The target was a zinc finger CHC2-type domain-containing protein from Planctomycetota.

Target sequence: MPGLDFQLVREQVAMRDVLQLLQFEAVFRRGDQWRGPCPVHGSRSPRSRSFSVDVRLGRYHCFSCGSRGNTLELWAAVNDKSVFAAAVELCELLRVEIPWVTRW

Starting minibinder sequence: GPKRLSDRQLRRTLARARRIERALKAGRPVRALDVVPIVEVMQNEPDRVSRSELRFGWRVFQGVPRQQRRRARAQ

Co-folded model of the target and the binder:
């Protein structure tokens, strides 16, 4: 079946790049830990801190809506798509070669 | 859980796969994003497509990386 090397995609797609594509504006930063309005559920206040993200490790968690995961899961959640679709889209937007895998 | 396509969405996806195969055979550019819905049907809902449609989707999937390699070599 056709597939992707999701680990390789995650290595080439930084959380900072995903956050920039989402136009995320942190309201609080302490080292690699940033907080701000959640792009998944769409916080109404620009001062919201419900969304917590570690930009080095590439992981997020929203304490309001419960959404959490890695870079691909964030893009998938925001855009209501599968992780597969998110990986392809992020590779295209960031001009990363798509690491196709076939296992027949 | 995984999102299941409606019958209308499935039919549209299969029709799109046929158009993409024609584009690949004609040498017209096809983006990786264009094949994502076809791959997702093959991965997530294989019981809703015939064996010939699965084979066809596989040919479409294989065509995109091959086209990308050809374009890279031509530059």
């Amino acid at each position: 079946m056709p597939g992707l090397d999701f680990q390789l995609v995650r290595e080439q797609v930084a959380m900072r790049d995903v956050l920039q594509l989402l136009q995320f504006e942190a309201v609080f930063r302490r080292g690699d830990q940033w907080r701000g309005p959640c792009p998944v559920h769409g916080s109404r206040s620009p001062r919201s801190r419900s969304f917590s993200v570690d930009v080095r490790l590439g992981r997020y968690h929203c304490f309001s809506c419960g959404s959490r995961g890695n870079t691909l899961e964030l893009w998938a959640a925001v855009n209501d798509k599968s992780v597969f679709a998110a990986a392809v889209e992020l590779c295209e937007l960031l001009r990363v070669e798509i690491p196709w895998v076939t296992r027949w | 859980g995984p999102k299941r396509l409606s019958d209308r969405q499935l039919r549209r996806t299969l029709a799109r796969a046929r158009r993409i195969e024609r584009a690949l055979k004609a040498g017209r550019p096809v983006r990786a994003l264009d094949v994502v819905p076809i791959v997702e049907v093959m991965q997530n809902e294989p019981d809703r497509v015939s064996r010939s449609e699965l084979r066809f989707g596989w040919r479409v999937f294989q065509g995109v990386p091959r086209q990308q390699r050809r374009r890279a070599r031509a530059q």

Nothing was measured in the laboratory: all structures and effects on binding are computational predictions.

## Candidate 1: R31S and L33M

The replacements fell at loop residue R31 and helix 2 residue L33 of the starting binder, which could not be placed reliably on the target. Predicted affinity was higher, and this became the baseline. S31 hydrogen-bonded to target E92, while M33 lay against target V88 and E89. Either replacement may have helped settle the binder.

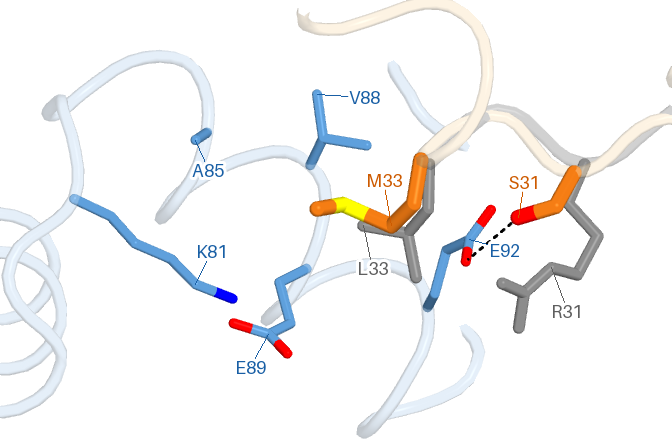
R31S and L33M near target V88, E89 and E92, with old side chains in gray, new ones in orange and target residues in blue. The close-ups each come from a single predicted structure, whose polar contacts are dashed; the text goes by what most predictions agree on, which may be fewer bonds.

## Candidate 2: S31K and A32K

Binder S31 hydrogen-bonded to target E92, as did the backbone of A32 in helix 2, which also rested against E92 and target W100. With lysine at both, predicted affinity was far lower, and the baseline stood. No reliable binding arrangement emerged, possibly because long side chains crowded this close approach.

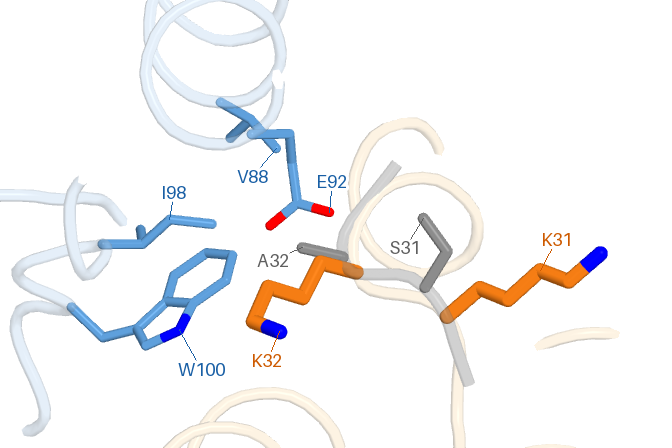
S31K and A32K near target E92 and W100.

## Candidate 3: M33R

Arginine replaced the binder methionine lying against target V88 and E89. The candidate was predicted to bind more weakly and was dropped. Its position on the target was uncertain, but nearby glutamates evidently did not ensure a benefit from positive charge.

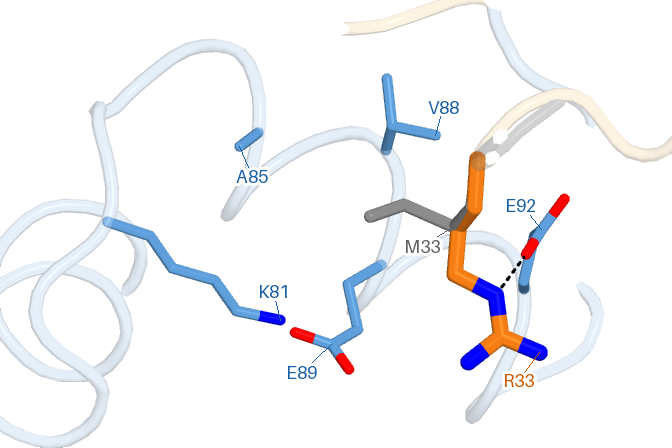
M33R near target V88, E89 and E92.

## Candidate 4: V49L

V49, in a binder loop, had no lasting contact with the target. Leucine gave higher predicted affinity and entered the baseline. It made no lasting contact either, and binder S31 lost its hydrogen bond to target E92, so the contacts did not explain the gain.

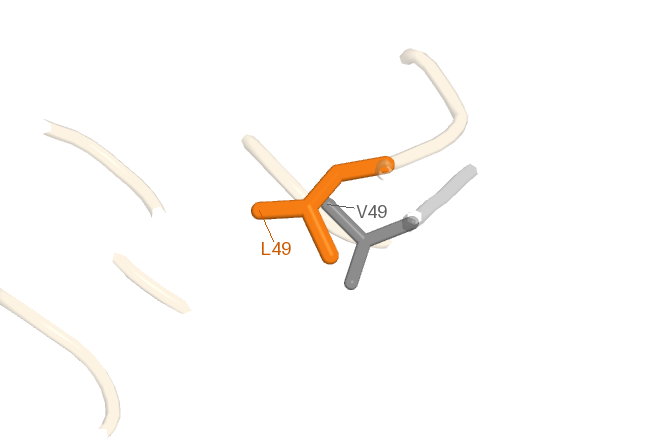
V49L, with no target residue close enough to draw.

## Candidate 5: M33R and F56Y

Binder M33 contacted target V88 and E89, whereas F56 in helix 3 made no steady contact. Predicted affinity was lower, and neither replacement was kept. R33 formed a salt bridge and a backbone hydrogen bond with target E92 but left V88; Y56 remained uninvolved. An exposed charge pair may have been poor compensation for nonpolar packing.

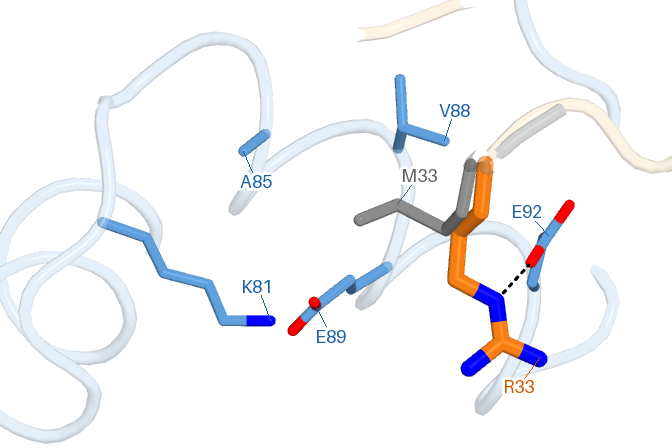
M33R near target V88, E89 and E92.

## Candidate 6: S31G and E40W

Binder S31 only grazed target E92, while E40 in helix 2 hydrogen-bonded to target S82 and lay against F84. This pair was predicted to bind far more weakly and was discarded. The complex became uncertain, perhaps through tryptophan's bulk or glycine's loosening of the loop.

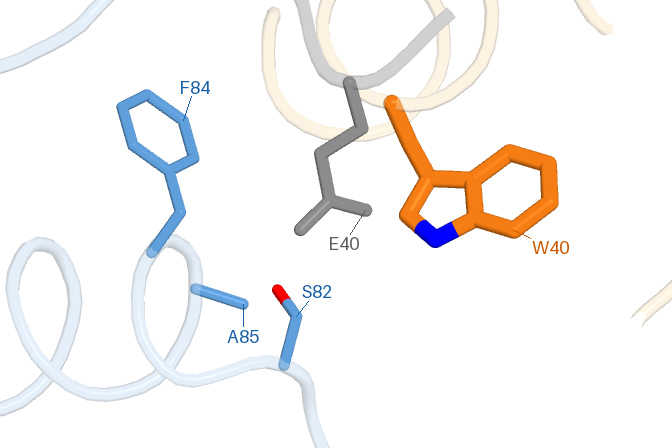
E40W near target S82, F84 and A85.

## Candidate 7: M33H

Histidine took the place of binder M33 against target V88 and E89. Predicted affinity came out lower, so methionine stayed. H33 only brushed target V88, E89 and E92, suggesting that a shorter, polar ring fitted this surface less well than a flexible, nonpolar chain.

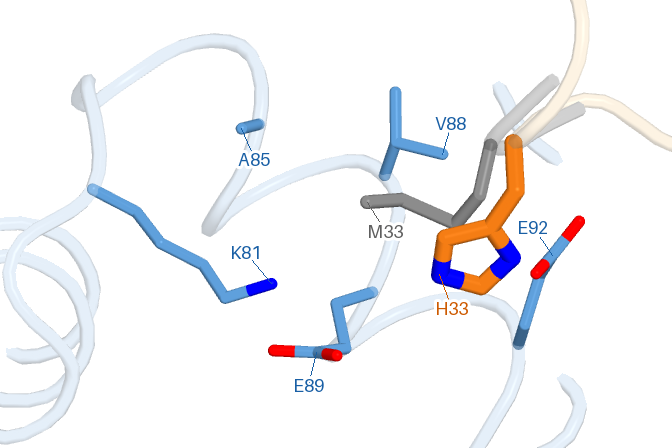
M33H near target V88, E89 and E92.

## Candidate 8: F61A

F61, in binder helix 3, lay against target P2, W100 and T102. Alanine gave far lower predicted affinity and was not retained. A61 reached only P2, and although binder S31 regained its hydrogen bond to target E92, that apparently could not offset the missing aromatic ring.

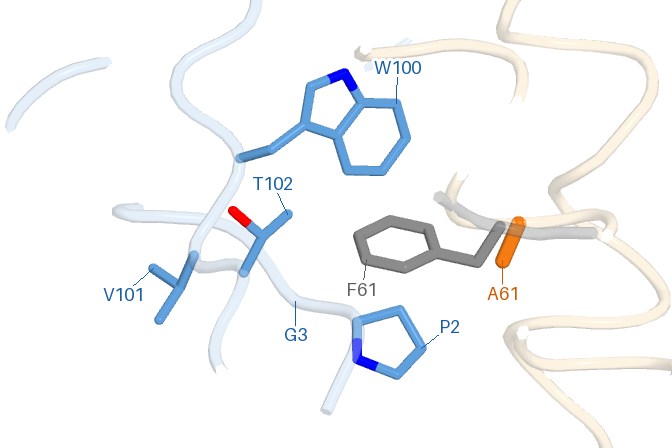
F61A near target P2, W100 and T102.

## Candidate 9: E40R and Q68N

Binder E40 hydrogen-bonded to target S82 and touched F84; Q68 in helix 3 hydrogen-bonded to target W100. Predicted affinity was far lower, leaving the baseline unchanged. No dependable complex was obtained. Reversing one charge and shortening the other side chain could each have disrupted a hydrogen bond.

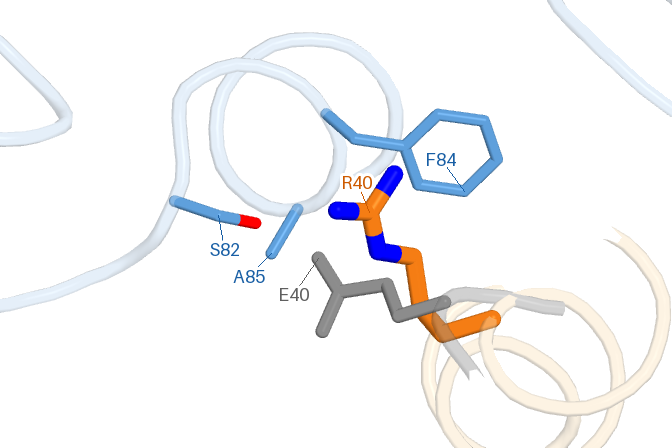
E40R near target S82, F84 and A85.

## Candidate 10: P65V

Binder P65 sat within helix 3, against target W100. With valine there, the design was predicted to bind far more tightly and became the baseline. V65 touched the same tryptophan, so no new partner explained the gain. Proline lacks the backbone hydrogen that a helix uses for hydrogen bonding, and its removal may have steadied helix 3.

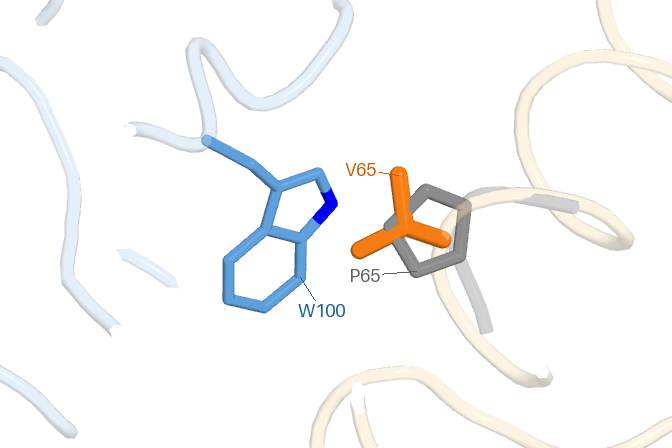
P65V beside target W100.

## Candidate 11: V39M and E40Q

In binder helix 2, V39 contacted target P2 and F84, next to E40 and its hydrogen bond to target S82. The replacements gave far lower predicted affinity and were set aside. Yet Q40 preserved glutamate's contacts, M39 additionally reached target W100, and binder Q68 gained a hydrogen bond to W100. These contacts did not account for the loss; crowding or the missing charge might have.

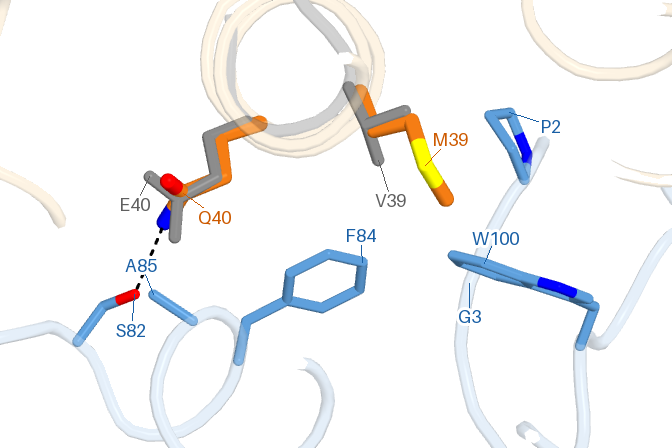
V39M and E40Q near target P2, S82, F84 and W100.

## Candidate 12: V35A and F61R

Binder V35 in helix 2 skimmed target W100, while F61 lay against target P2 and W100. Predicted affinity was far lower, and the baseline remained. A35 lost contact; R61 kept W100 and hydrogen-bonded to the backbone of target V101, but left P2. Binder A32 also lost W100, and binder Q43 its hydrogen bond to P2. Together, the replacements probably loosened the nonpolar center of the interface.

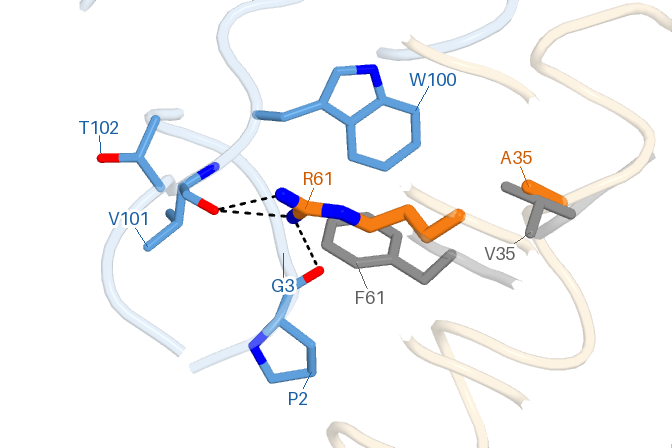
V35A and F61R near target P2, W100 and V101.

## Candidate 13: V65Y

Tyrosine replaced binder V65 beside target W100. The result was predicted to bind more weakly, so valine was retained. Y65 still touched W100, but binder A32 no longer did, and binder Q43 gained contact with target F84. The larger ring may have shifted the binder.

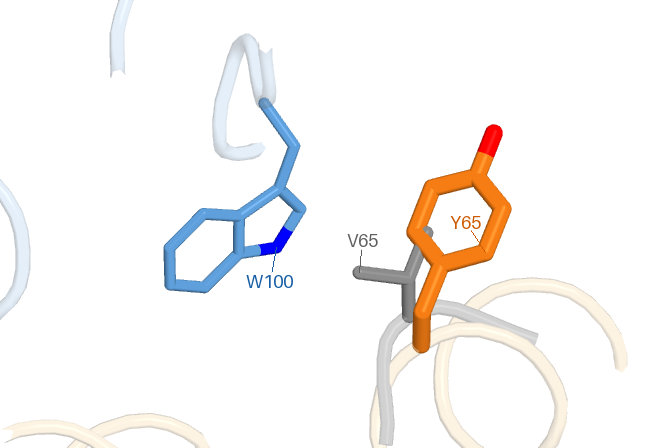
V65Y beside target W100.

## Candidate 14: E40L

Binder E40, hydrogen-bonded to target S82 and touching F84, became leucine. Predicted affinity was lower, and glutamate stayed. L40 kept F84 but could not hydrogen-bond to S82, a likely cost that new contact between binder W58 and target R103 did not repay.

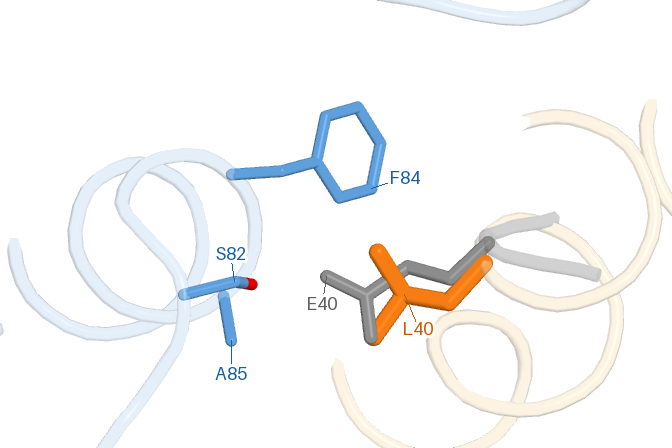
E40L near target S82 and F84.

## Candidate 15: Q43I

Q43, in binder helix 2, hydrogen-bonded to the backbone of target P2. Isoleucine gave lower predicted affinity and was not carried forward. I43 lay against target P2 and F84, suggesting that nonpolar contact here was worth less than the hydrogen bond.

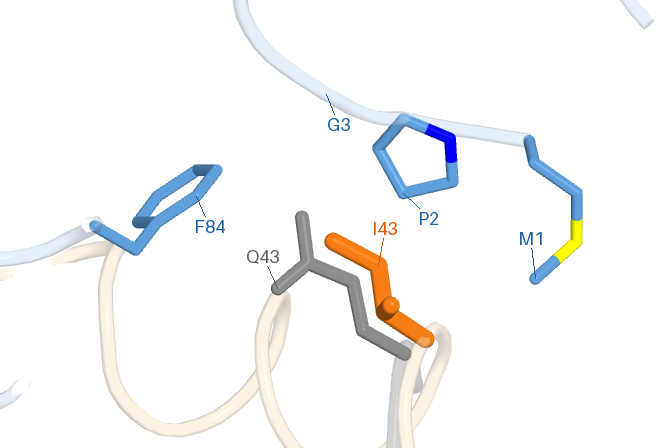
Q43I near target P2 and F84.

## Candidate 16: A32G and W58F

Binder A32 touched target E92 and W100, with a backbone hydrogen bond to E92; W58 in helix 3 contacted target M1, P2 and T102. Predicted affinity was higher, and both replacements joined the baseline. G32 kept only the hydrogen bond, and F58 exchanged M1 for target W104. Binder M33 gained a backbone hydrogen bond to E92, while binder V35 settled against W100 and F61 against target V101. Either smaller residue may have allowed a closer fit.

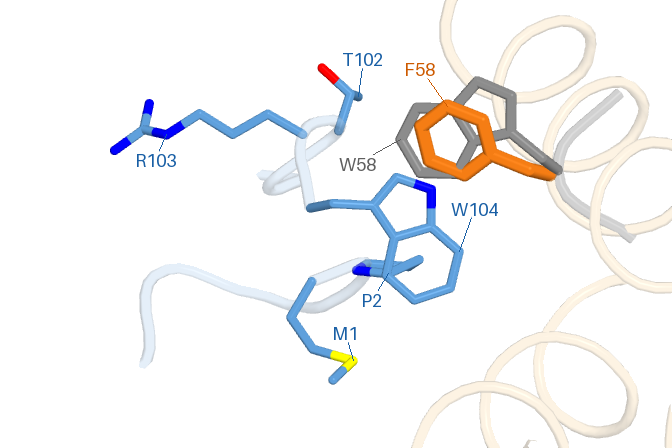
W58F near target M1, P2, T102 and W104.

## Candidate 17: S52A

S52, in binder helix 3, had no persistent target contact. Predicted affinity was essentially unchanged with alanine, and the baseline kept serine. A52 likewise stayed out of the interface, consistent with the lack of effect.

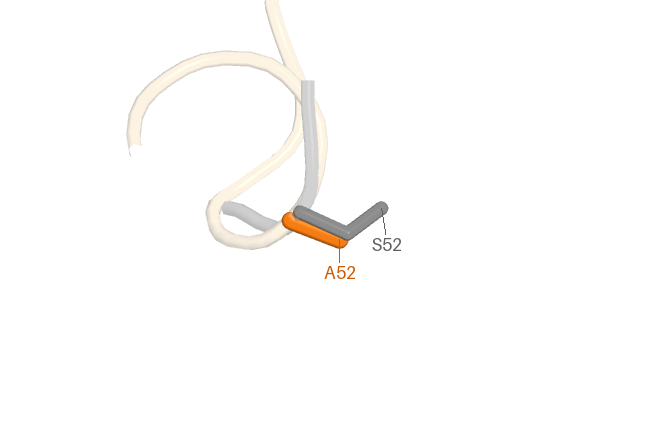
S52A, with no target residue close enough to draw.

## Candidate 18: M33H and R69Y

Binder M33 lay against target V88 and E89 and hydrogen-bonded to E92 through its backbone; R69 in helix 3 grazed target E97, W100 and T102. The candidate was predicted to bind far more weakly and was dropped. H33 kept only the backbone bond, and Y69 rested on E97. Lost methionine packing probably contributed, as might the removal of a positive charge near E97.

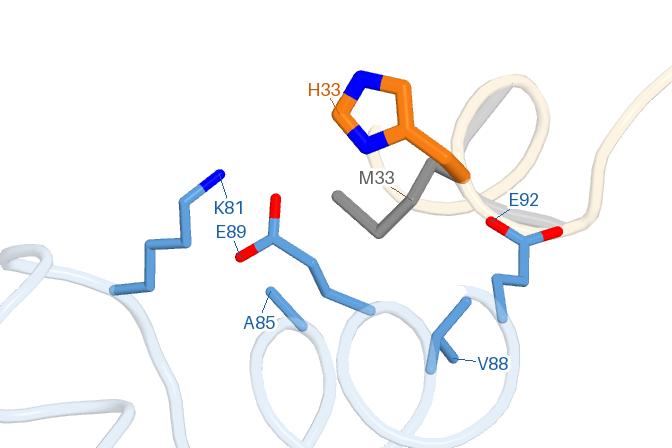
M33H near target V88, E89 and E92.

## What the predictions favored

Candidate 16 was the best overall, carrying R31S, A32G, L33M, V49L, W58F and P65V. It had a confidently modelled interface and far higher predicted affinity than the start.

Final sequence: GPKRLSDRQLRRTLARARRIERALKAGRPVSGMDVVPIVEVMQNEPDRLSRSELRFGFRVFQGVVRQQRRRARAQ

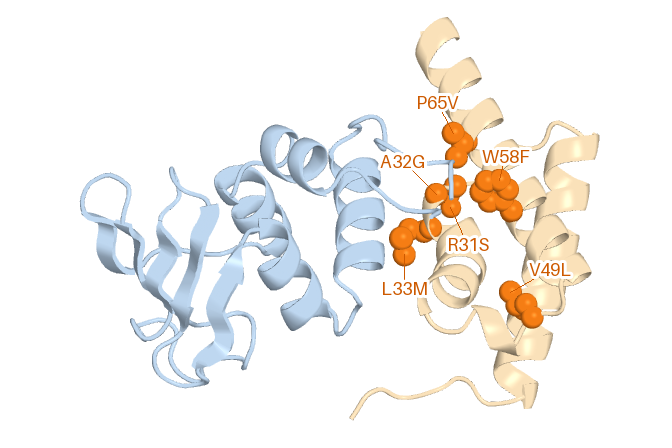
The final complex, with the target in pale blue, the binder in pale orange and side chains that differ from the start as orange spheres.

The predictions favored a nonpolar face built from two binder helices. On helix 2, M33, V35, V36, V39 and M42 together covered target P2, F84, A85, V88, W100 and W104. On helix 3, L54, F58, F61 and V65 met target P2, W100, T102 and W104. Where tested alone, the preferences were flexible methionine at binder position 33, an aromatic ring over alanine at 61, and compact valine at 65.

Hydrogen bonds completed the modelled interface: binder E40 to target S82, Q43 to the backbone of target P2, Q68 to target W100, and the backbone of binder G32 and M33 to target E92. Small residues appeared to suit positions 31 and 32, though these were changed only in pairs.

The predictions argued against arginine or histidine at binder position 33, proline or tyrosine at 65, removing the ring at 61, and trading the hydrogen bonds at 40 and 43 for purely nonpolar contact.